This document concerns H-NS/stpA-binding protein 2 from Shimwellia, in a sequence that may be just one domain of it. Numbering runs sequentially along each chain shown.

Target sequence: MLMTVLDYILKFRKINNLESLEKLFDHLNYSLTDSAEIINMYRAADHRRAELVSGGKLFDPGQVPKTIWRFVQ

Starting nanobody, the first reference: QVQLQESGGGLVQAGGSLRLSCAASGTTSNILREGWYRQAPGKERELVAGITRGGRIRYADSVKGRFTISRDNAKNTVYLQMNSLKPEDTAVYYCAVLYYNPDSPEPYSFYWGQGTQVTVSS

Structure prediction before any mutation:
Amino acid sequence: MLMTVLDYILKFRKINNLESLEKLFDHLNYSLTDSAEIINMYRAADHRRAELVSGGKLFDPGQVPKTIWRFVQ
Amino acid sequence: QVQLQESGGGLVQAGGSLRLSCAASGTTSNILREGWYRQAPGKERELVAGITRGGRIRYADSVKGRFTISRDNAKNTVYLQMNSLKPEDTAVYYCAVLYYNPDSPEPYSFYWGQGTQVTVSS
Repeated sequence: MLMTVLDYILKFRKINNLESLEKLFDHLNYSLTDSAEIINMYRAADHRRAELVSGGKLFDPGQVPKTIWRFVQ
Repeated sequence: QVQLQESGGGLVQAGGSLRLSCAASGTTSNILREGWYRQAPGKERELVAGITRGGRIRYADSVKGRFTISRDNAKNTVYLQMNSLKPEDTAVYYCAVLYYNPDSPEPYSFYWGQGTQVTVSS
């Protein structure tokens, strides 16, 4: 059973700073092989990056304000 | 958008070598990672080798030491050098890329080549 975007968001939410987030992202990017899971993980990492650059504010999936994406990537 | 063209497959004797190429065209600056997958008849598609934008490379355990992935950024081409080929390497090999489109509400997608057949005879 494939992990969803939400599953990956919850995994990334155990991390509270960008440096540690990028280390977990790099590990997952290395270890995952399934294309759908890789996409879900990338979406979740962006979501968590958006939360961390917003002072740690939590957003539901799909609810990150567009103005915040300027500060992610 | 991006399109992928594989080449270099064919029939080779065990112990031989082949070099696969995957040429990318279109908006190639938005490719985030490239990989080679393979699928033998009756089996699931599996990752053979991958390379991230940052240059981190991984291989399936079954090909480590025999296969080498590399990228020529000037040509937008990824290669798979396959040495010491075995009959169990027989499969259709697919190039795949993870692509980022910032203008899409679902910005990540995988693009796949049409595949190239590699057949290793004993």

Every structure here is a computer model and every verdict on binding is inferred from such models; nothing has been measured.

## F110M

Phe110 sits in the binder's CDR3, where its aromatic ring packs against the target's Ser35, Ile38 and Ile39. This mutation puts a flexible, unbranched methionine there instead. Would you please tell me where the F110M variant stands relative to the reference in terms of binding the target?

Prediction: Far behind the reference, which stays as it is. The model finds no reliable placement for this candidate, so Met110 has no contacts to read. A likely reason is that methionine, though greasy, lacks the flat aromatic ring that fills this spot.

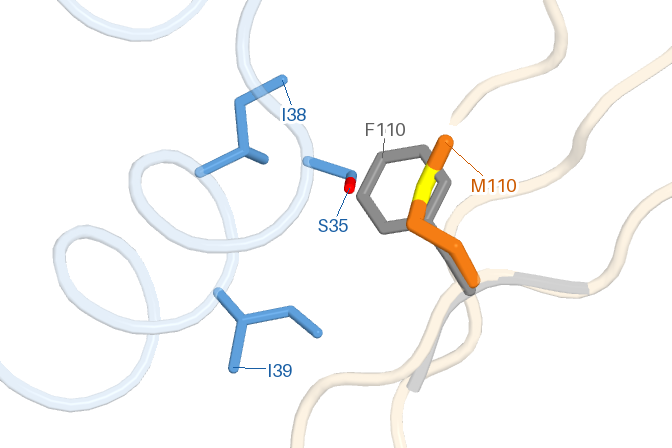
Close-up of F110M laid onto the earlier design's pose, with the old side chain in gray, the new one in orange and the target's Ser35, Ile38 and Ile39 in blue. Here and below, any dashes link polar atoms that lie close in one sampled model; some don't hold up in repeat predictions, and the text doesn't count them.

## P107R/S109Q

Both mutations fall in CDR3. Pro107 has no steady contact with the target, and Ser109 only grazes the target's Ile39. The candidate brings in a long, positively charged side chain and a longer polar one. Is binding impaired by P107R/S109Q?

Prediction: Not at all; it's enhanced, and both mutations enter the reference. Arg107 now forms a salt bridge with the target's Asp46, while Gln109 still just brushes Ile39. Nearby, the backbone of Glu106 gains a hydrogen bond to the target's Arg43, and Arg58 loses its packing on Ser31. The new pairing of opposite charges probably helps, but the two mutations are not tested apart.

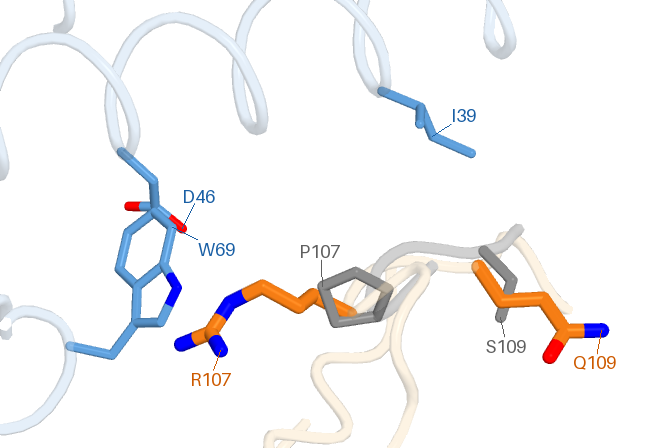
Close-up of P107R/S109Q with the target's Ile39, Asp46 and Trp69.

## L32I/R33G/Y108L/F110L

In CDR1, Leu32 packs on the target's Tyr42, while Arg33 hydrogen-bonds to Asn29, both side chain and backbone, and packs on Ile38. In CDR3, Tyr108 packs on Ile39, Tyr42, Arg43 and Asp46 and hydrogen-bonds to Asp46, and Phe110 covers Ser35, Ile38 and Ile39. Does L32I/R33G/Y108L/F110L make this binder a weaker binder of the target?

Prediction: Yes, much weaker, and the reference is unchanged. No trustworthy pose emerges, so the replacements' contacts are unknown. The candidate removes one charged and two aromatic side chains at once, which probably costs it much of its grip, though no single mutation can be blamed.

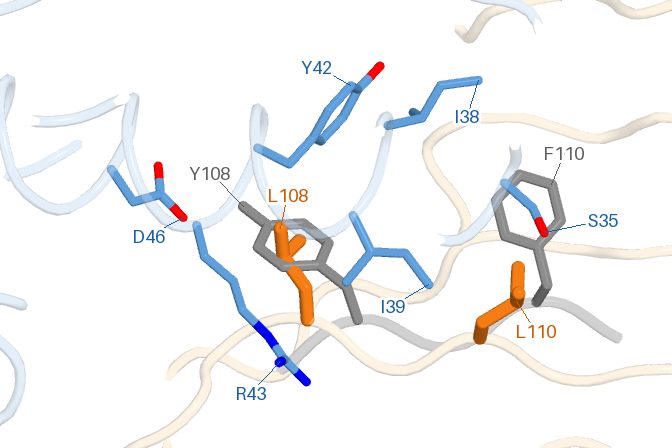
Close-up of Y108L and F110L with the target's Ser35, Ile38, Ile39, Tyr42, Arg43 and Asp46.

## T52N/R58W/L98I/E106D

In CDR2, Thr52 grazes the target's Asn29, and Arg58 packs on Tyr30 and hydrogen-bonds to the backbone of Ser31. In CDR3, Leu98 packs on Tyr42, and the backbone of Glu106 hydrogen-bonds to Arg43. Does T52N/R58W/L98I/E106D compromise recognition of the target?

Prediction: Yes, recognition is badly compromised, and the reference stands. Some contacts are gained: Asn52 makes a backbone hydrogen bond to Tyr30, Asp106 a salt bridge with Arg43, and the binder's Arg56 one with Asp26. Ile98 still packs on Tyr42. Trp58 keeps the packing on Tyr30 but not the hydrogen bond, and the framework residues Tyr37 and Leu47 lose their contacts with the target's Thr33. Swapping the charge at 58 for a bulky ring may contribute, but four mutations share the result.

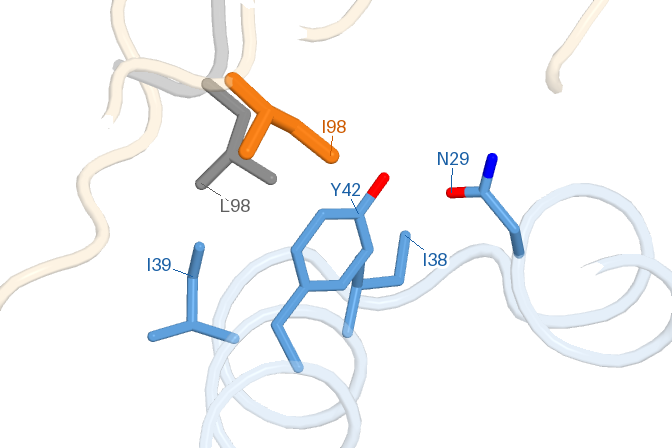
Close-up of L98I with the target's Asn29, Ile38, Ile39 and Tyr42.

## L32R

Leu32, in CDR1, packs its greasy side chain on the target's Tyr42. This single mutation replaces it with a longer, positively charged arginine. Would you please tell me where the L32R variant stands relative to the reference in terms of binding the target?

Prediction: Far ahead of the reference, which now carries Arg32. Yet the new side chain only skims Tyr42, making less contact than leucine did. The modelled contacts do not explain so large a gain.

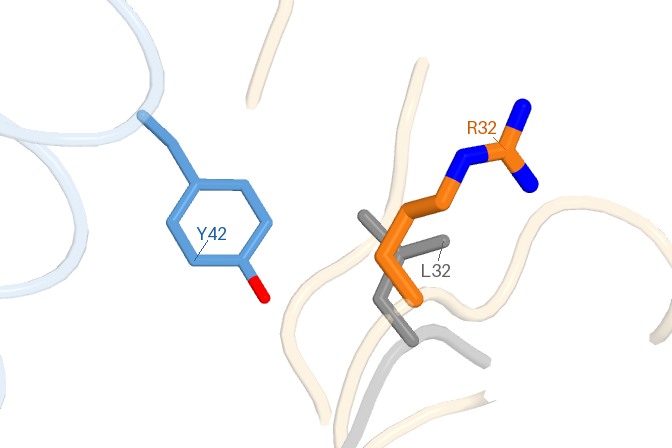
Close-up of L32R with the target's Tyr42.

## L98Y/Y100W/R107Y/F110Y

All four positions lie in CDR3. Leu98 packs on the target's Ile39 and Tyr42; Tyr100 lightly touches Asp46 and Val72; Arg107 pairs with Asp46 and packs on Trp69; Phe110 rests on Ser35, Ile38 and Ile39. Is binding impaired by L98Y/Y100W/R107Y/F110Y?

Prediction: Yes, severely impaired, so the reference is kept. The candidate has no dependable pose from which to read new contacts. Tyrosine at 107 cannot replace arginine's positive charge opposite Asp46, a plausible part of the loss, but the four mutations cannot be separated.

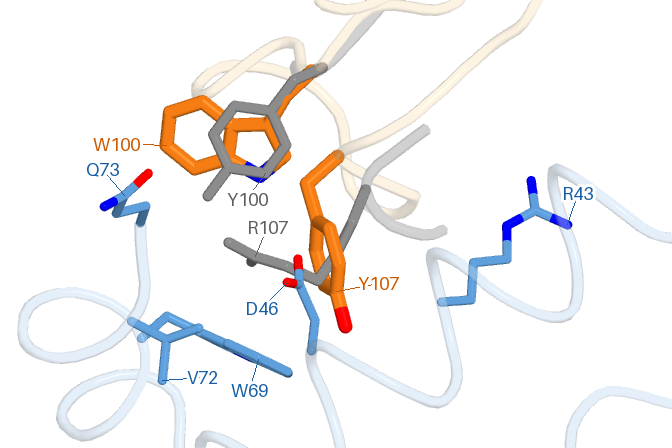
Close-up of R107Y and Y100W laid onto the earlier design's pose, with the target's Arg43, Asp46, Trp69, Val72 and Gln73.

## R58N/E106D

Arg58 in CDR2 hydrogen-bonds to the backbone of the target's Tyr30 and Ser31 and packs on Tyr30. Glu106 in CDR3 packs on Arg43 and hydrogen-bonds to it through its own backbone. Does R58N/E106D make this binder a weaker binder of the target?

Prediction: Yes, weaker, and neither mutation is carried forward. Asn58 keeps its contacts with Tyr30 but loses the hydrogen bond to Ser31; Asp106 keeps both of Glu106's contacts. The shorter, uncharged asparagine is the likelier cause, though the pair is tested together.

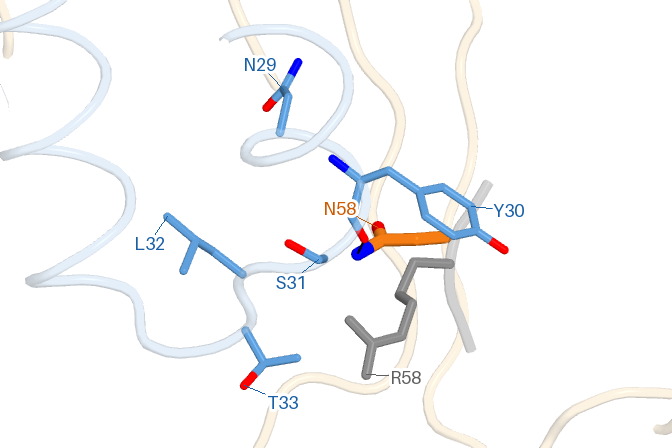
Close-up of R58N with the target's Asn29, Tyr30, Ser31, Leu32 and Thr33.

## N30G/R58N

Asn30, in CDR1, has no steady contact with the target. Arg58, in CDR2, packs on Tyr30 and hydrogen-bonds to the backbone of Tyr30 and Ser31. Does N30G/R58N compromise recognition of the target?

Prediction: Yes, recognition is compromised, and the reference remains. Gly30 makes no steady contact either, while Asn58 holds on to Tyr30 but not Ser31. Losing arginine's reach and charge at 58 may explain the drop, but a contribution from glycine cannot be excluded.

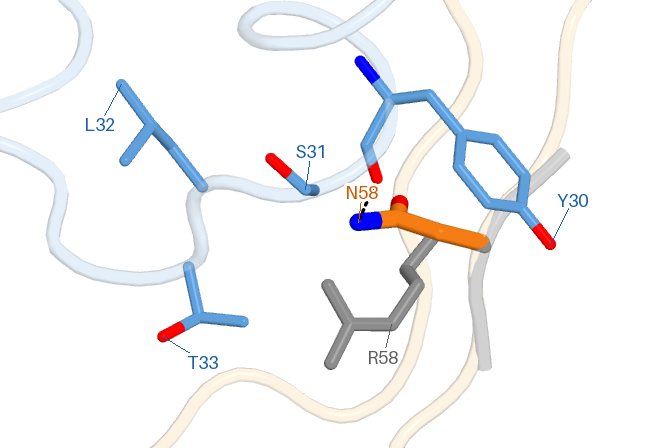
Close-up of R58N with the target's Tyr30, Ser31, Leu32 and Thr33.

## T52S/R58V/R107L/F110V

In CDR2, Thr52 grazes the target's Asn29 and Arg58 holds Tyr30 and the backbone of Ser31. In CDR3, Arg107 pairs with Asp46 and packs on Trp69, and Phe110 packs on Ser35, Ile38 and Ile39. Would you please tell me where the T52S/R58V/R107L/F110V variant stands relative to the reference in terms of binding the target?

Prediction: Far behind the reference, which does not change. The model cannot place this candidate with confidence, leaving its contacts unknown. Two positive charges and an aromatic ring vanish together, a probable but undivided cause.

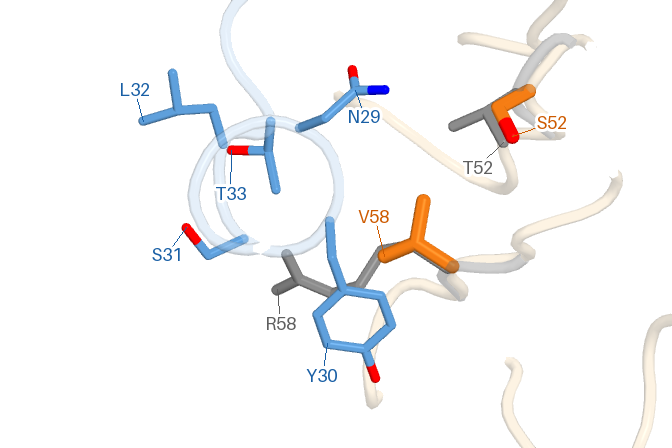
Close-up of R58V and T52S laid onto the earlier design's pose, with the target's Asn29, Tyr30, Ser31, Leu32 and Thr33.

## R58P/L98F

Arg58 in CDR2 packs on the target's Tyr30 and hydrogen-bonds to the backbone of Tyr30 and Ser31. Leu98 in CDR3 packs on Ile39 and Tyr42. Is binding impaired by R58P/L98F?

Prediction: Yes, heavily impaired; the reference stays. No pose is firm enough to show what Pro58 or Phe98 touches. Proline is short, rigid and uncharged, so it probably cannot do arginine's work, but the larger ring at 98 may matter too.

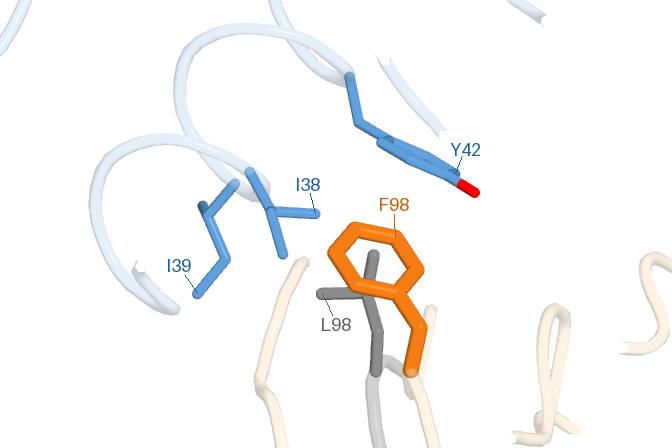
Close-up of L98F with the target's Ile38, Ile39 and Tyr42.

## R33T/T52S/Y100W/R107Y

Arg33 in CDR1 hydrogen-bonds to the target's Asn29 and packs on Ile38. Thr52 in CDR2 grazes Asn29. In CDR3, Tyr100 brushes Asp46 and Val72, while Arg107 pairs with Asp46 and packs on Trp69. Does R33T/T52S/Y100W/R107Y make this binder a weaker binder of the target?

Prediction: Yes, far weaker, and the reference is retained. The binder settles in a different pose, where Thr33 and Tyr107 have no steady contact. Ser52 hydrogen-bonds to the backbone of Gln73, and Trp100 lightly touches Asp46, Trp69 and Val72. Losing two arginines probably loosens the original arrangement, though the mutations are not separated.

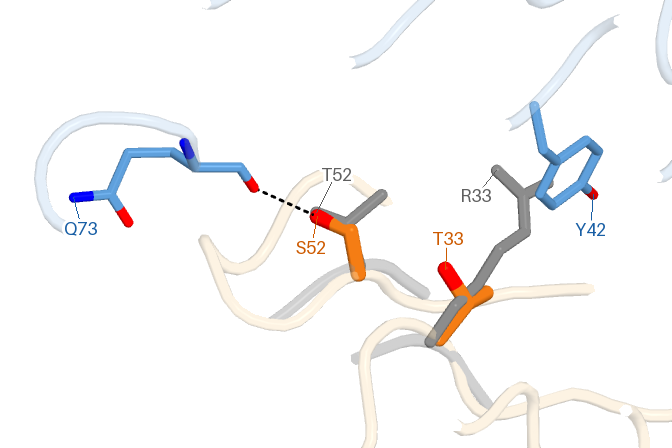
Close-up of R33T and T52S, with the old binder laid onto the new pose and the target's Tyr42 and Gln73.

## R58K

Arg58, in CDR2, packs on the target's Tyr30 and hydrogen-bonds to the backbone of Tyr30 and Ser31. Lysine is also long and positively charged. Does R58K compromise recognition of the target?

Prediction: No, recognition is essentially unaffected, and the reference keeps Arg58. Lys58 packs on Tyr30 and Thr33, without the hydrogen bonds. Keeping the length and positive charge appears to be enough here.

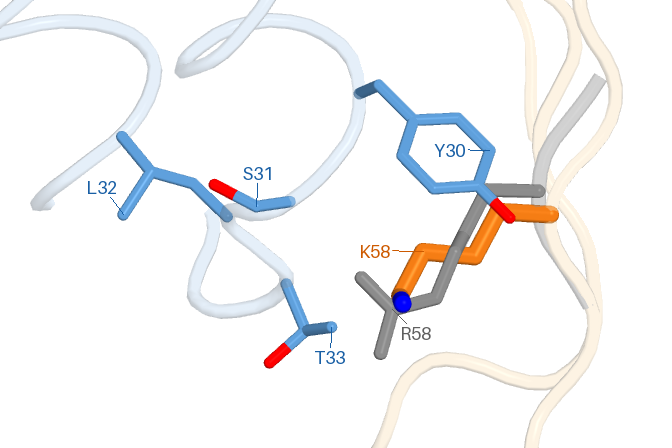
Close-up of R58K with the target's Tyr30, Ser31, Leu32 and Thr33.

## Y108L

Tyr108, in CDR3, packs on the target's Ile39, Tyr42, Arg43 and Asp46. It also hydrogen-bonds to Asp46 and, through its backbone, to Arg43. Would you please tell me where the Y108L variant stands relative to the reference in terms of binding the target?

Prediction: Far behind the reference, which keeps Tyr108. Leu108 still packs on Ile39, Tyr42 and Arg43 and keeps the backbone hydrogen bond, but it loses Asp46. Tyr37 also drops its hydrogen bond to Thr33. Leucine has neither an aromatic ring nor a polar group, which likely accounts for the loss.

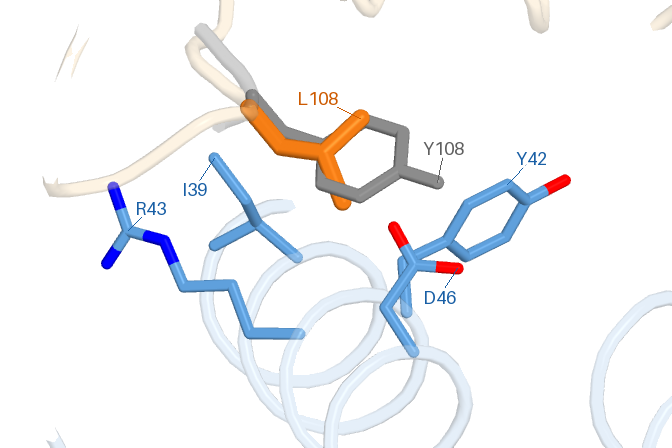
Close-up of Y108L with the target's Ile39, Tyr42, Arg43 and Asp46.

## T52M/Y100L/P102R/E106D

Thr52 in CDR2 grazes the target's Asn29. In CDR3, Tyr100 brushes Asp46 and Val72, Pro102 has no steady contact, and Glu106 packs on Arg43 and hydrogen-bonds to it through its backbone. Is binding impaired by T52M/Y100L/P102R/E106D?

Prediction: Not at all; it's enhanced, and all four mutations join the reference. Met52 packs on Asn29 and Tyr30, Arg102 hydrogen-bonds to Gln73, Leu100 grazes Asp46 and Gln73, and Asp106 keeps Glu106's contacts. The binder's unchanged Arg53 gains a salt bridge with Glu22 and packing on Phe25. Larger side chains at 52 and 102 plausibly add contact, but the credit belongs to the group.

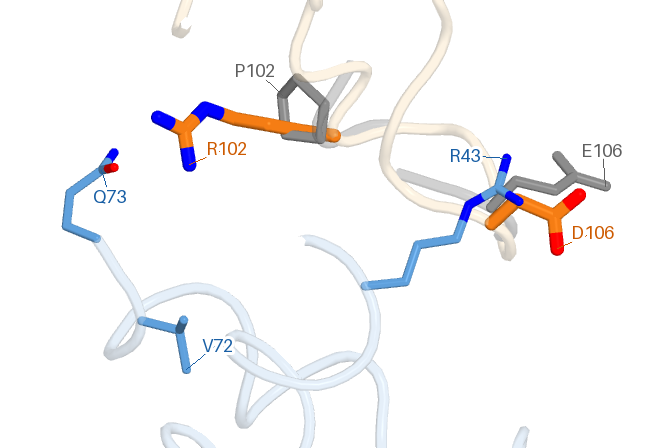
Close-up of E106D and P102R with the target's Arg43, Val72 and Gln73.

## I57T

Ile57, in CDR2, just touches the target's Tyr30. Threonine is similar in shape but more polar. Does I57T make this binder a weaker binder of the target?

Prediction: No, binding is about unchanged, and the reference keeps Ile57. Thr57 grazes Tyr30 in the same way. Elsewhere, Arg53 loses its salt bridge with Glu22, and Arg33 loses its packing on Tyr42 and a hydrogen bond to the backbone of the target's Leu32. The level result suggests that position 57 is tolerant.

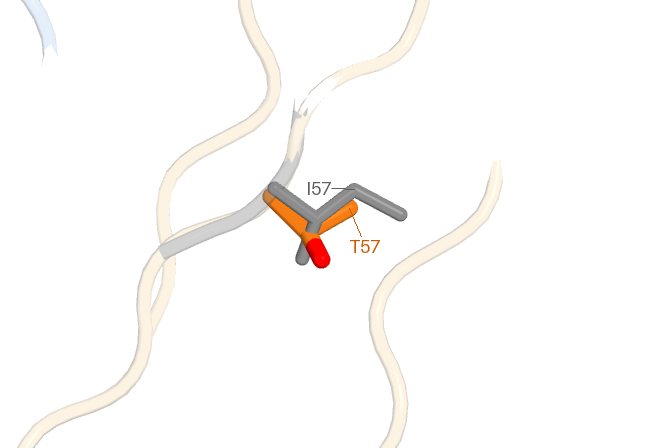
Close-up of I57T, with no target residue close enough to be drawn.

## M52T/R58N/R102P/D106E

In CDR2, Met52 packs on the target's Asn29 and Tyr30, and Arg58 holds Tyr30 and the backbone of Ser31. In CDR3, Arg102 hydrogen-bonds to Gln73, and Asp106 packs on Arg43 and hydrogen-bonds to it through its backbone. Does M52T/R58N/R102P/D106E compromise recognition of the target?

Prediction: Yes, recognition is compromised, and the reference stands. Thr52 only grazes Asn29, Asn58 loses Ser31, Pro102 merely brushes Trp69, and Glu106 keeps just the backbone hydrogen bond. Arg53 also loses its salt bridge with Glu22. Smaller, uncharged side chains at 58 and 102 probably weaken the hold, with the shares unknown.

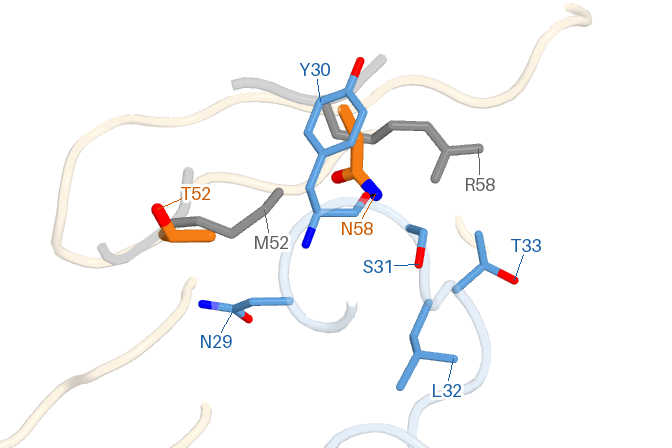
Close-up of R58N and M52T with the target's Asn29, Tyr30, Ser31, Leu32 and Thr33.

## Y108H

Tyr108, in CDR3, packs on the target's Ile39, Tyr42, Arg43 and Asp46, with hydrogen bonds to Asp46 and, from its backbone, to Arg43. Histidine is a smaller aromatic that can also hydrogen-bond. Would you please tell me where the Y108H variant stands relative to the reference in terms of binding the target?

Prediction: Behind the reference, which keeps Tyr108. His108 retains both hydrogen bonds and packs on Ile39, Tyr42 and Arg43, but no longer on Asp46; Arg107 also loses its packing there. The smaller ring probably covers less of the surface.

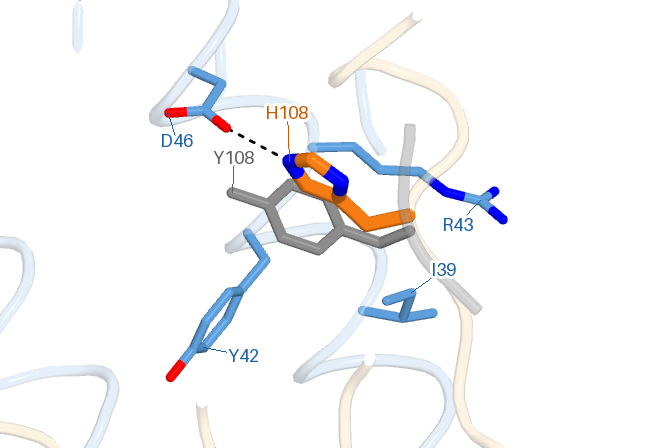
Close-up of Y108H with the target's Ile39, Tyr42, Arg43 and Asp46.

## Which design is the overall best?

Prediction: The best is the reference carrying L32R/T52M/Y100L/P102R/E106D/P107R/S109Q, which is expected to bind far better than the starting nanobody.

Final sequence: QVQLQESGGGLVQAGGSLRLSCAASGTTSNIRREGWYRQAPGKERELVAGIMRGGRIRYADSVKGRFTISRDNAKNTVYLQMNSLKPEDTAVYYCAVLYLNRDSPDRYQFYWGQGTQVTVSS

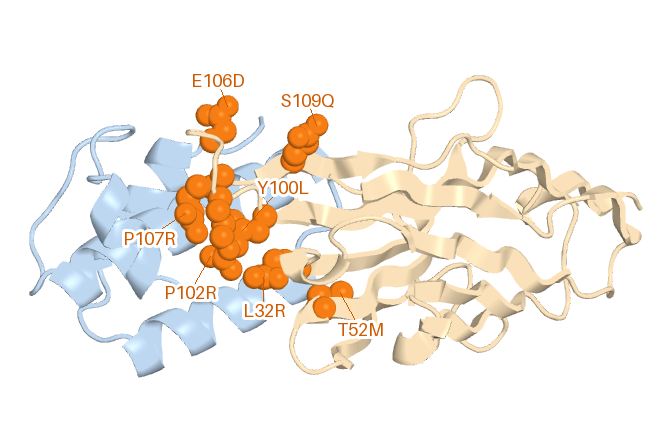
The whole final complex, with the target in pale blue, the binder in pale orange and the side chains that differ from the start as orange spheres.

## What does this target want from a binder?

The predictions favor an aromatic anchor in CDR3. Phe110 suits the patch of Ser35, Ile38 and Ile39: methionine alone fails there, and leucine, tyrosine and valine appear only in losing groups. Tyr108 is best kept whole, since leucine costs much and histidine costs less.

Around that anchor, positive charge is favored. Position 58 wants a long, positively charged side chain, and lysine serves as well as arginine; asparagine, valine, proline and tryptophan all occur in losing groups. Arg107 opposite Asp46 and Arg33 beside Asn29 look worth keeping, though neither is tested alone. Arg32 brings a large predicted gain that its contacts leave unexplained.

Leu98 is best left alone, as its replacements appear only in losing groups. Met52 and Arg102 are favored as part of a group, while position 57 accepts isoleucine or threonine. The main things to avoid are losing the ring at 110 or 108 and removing the positive charge at 58.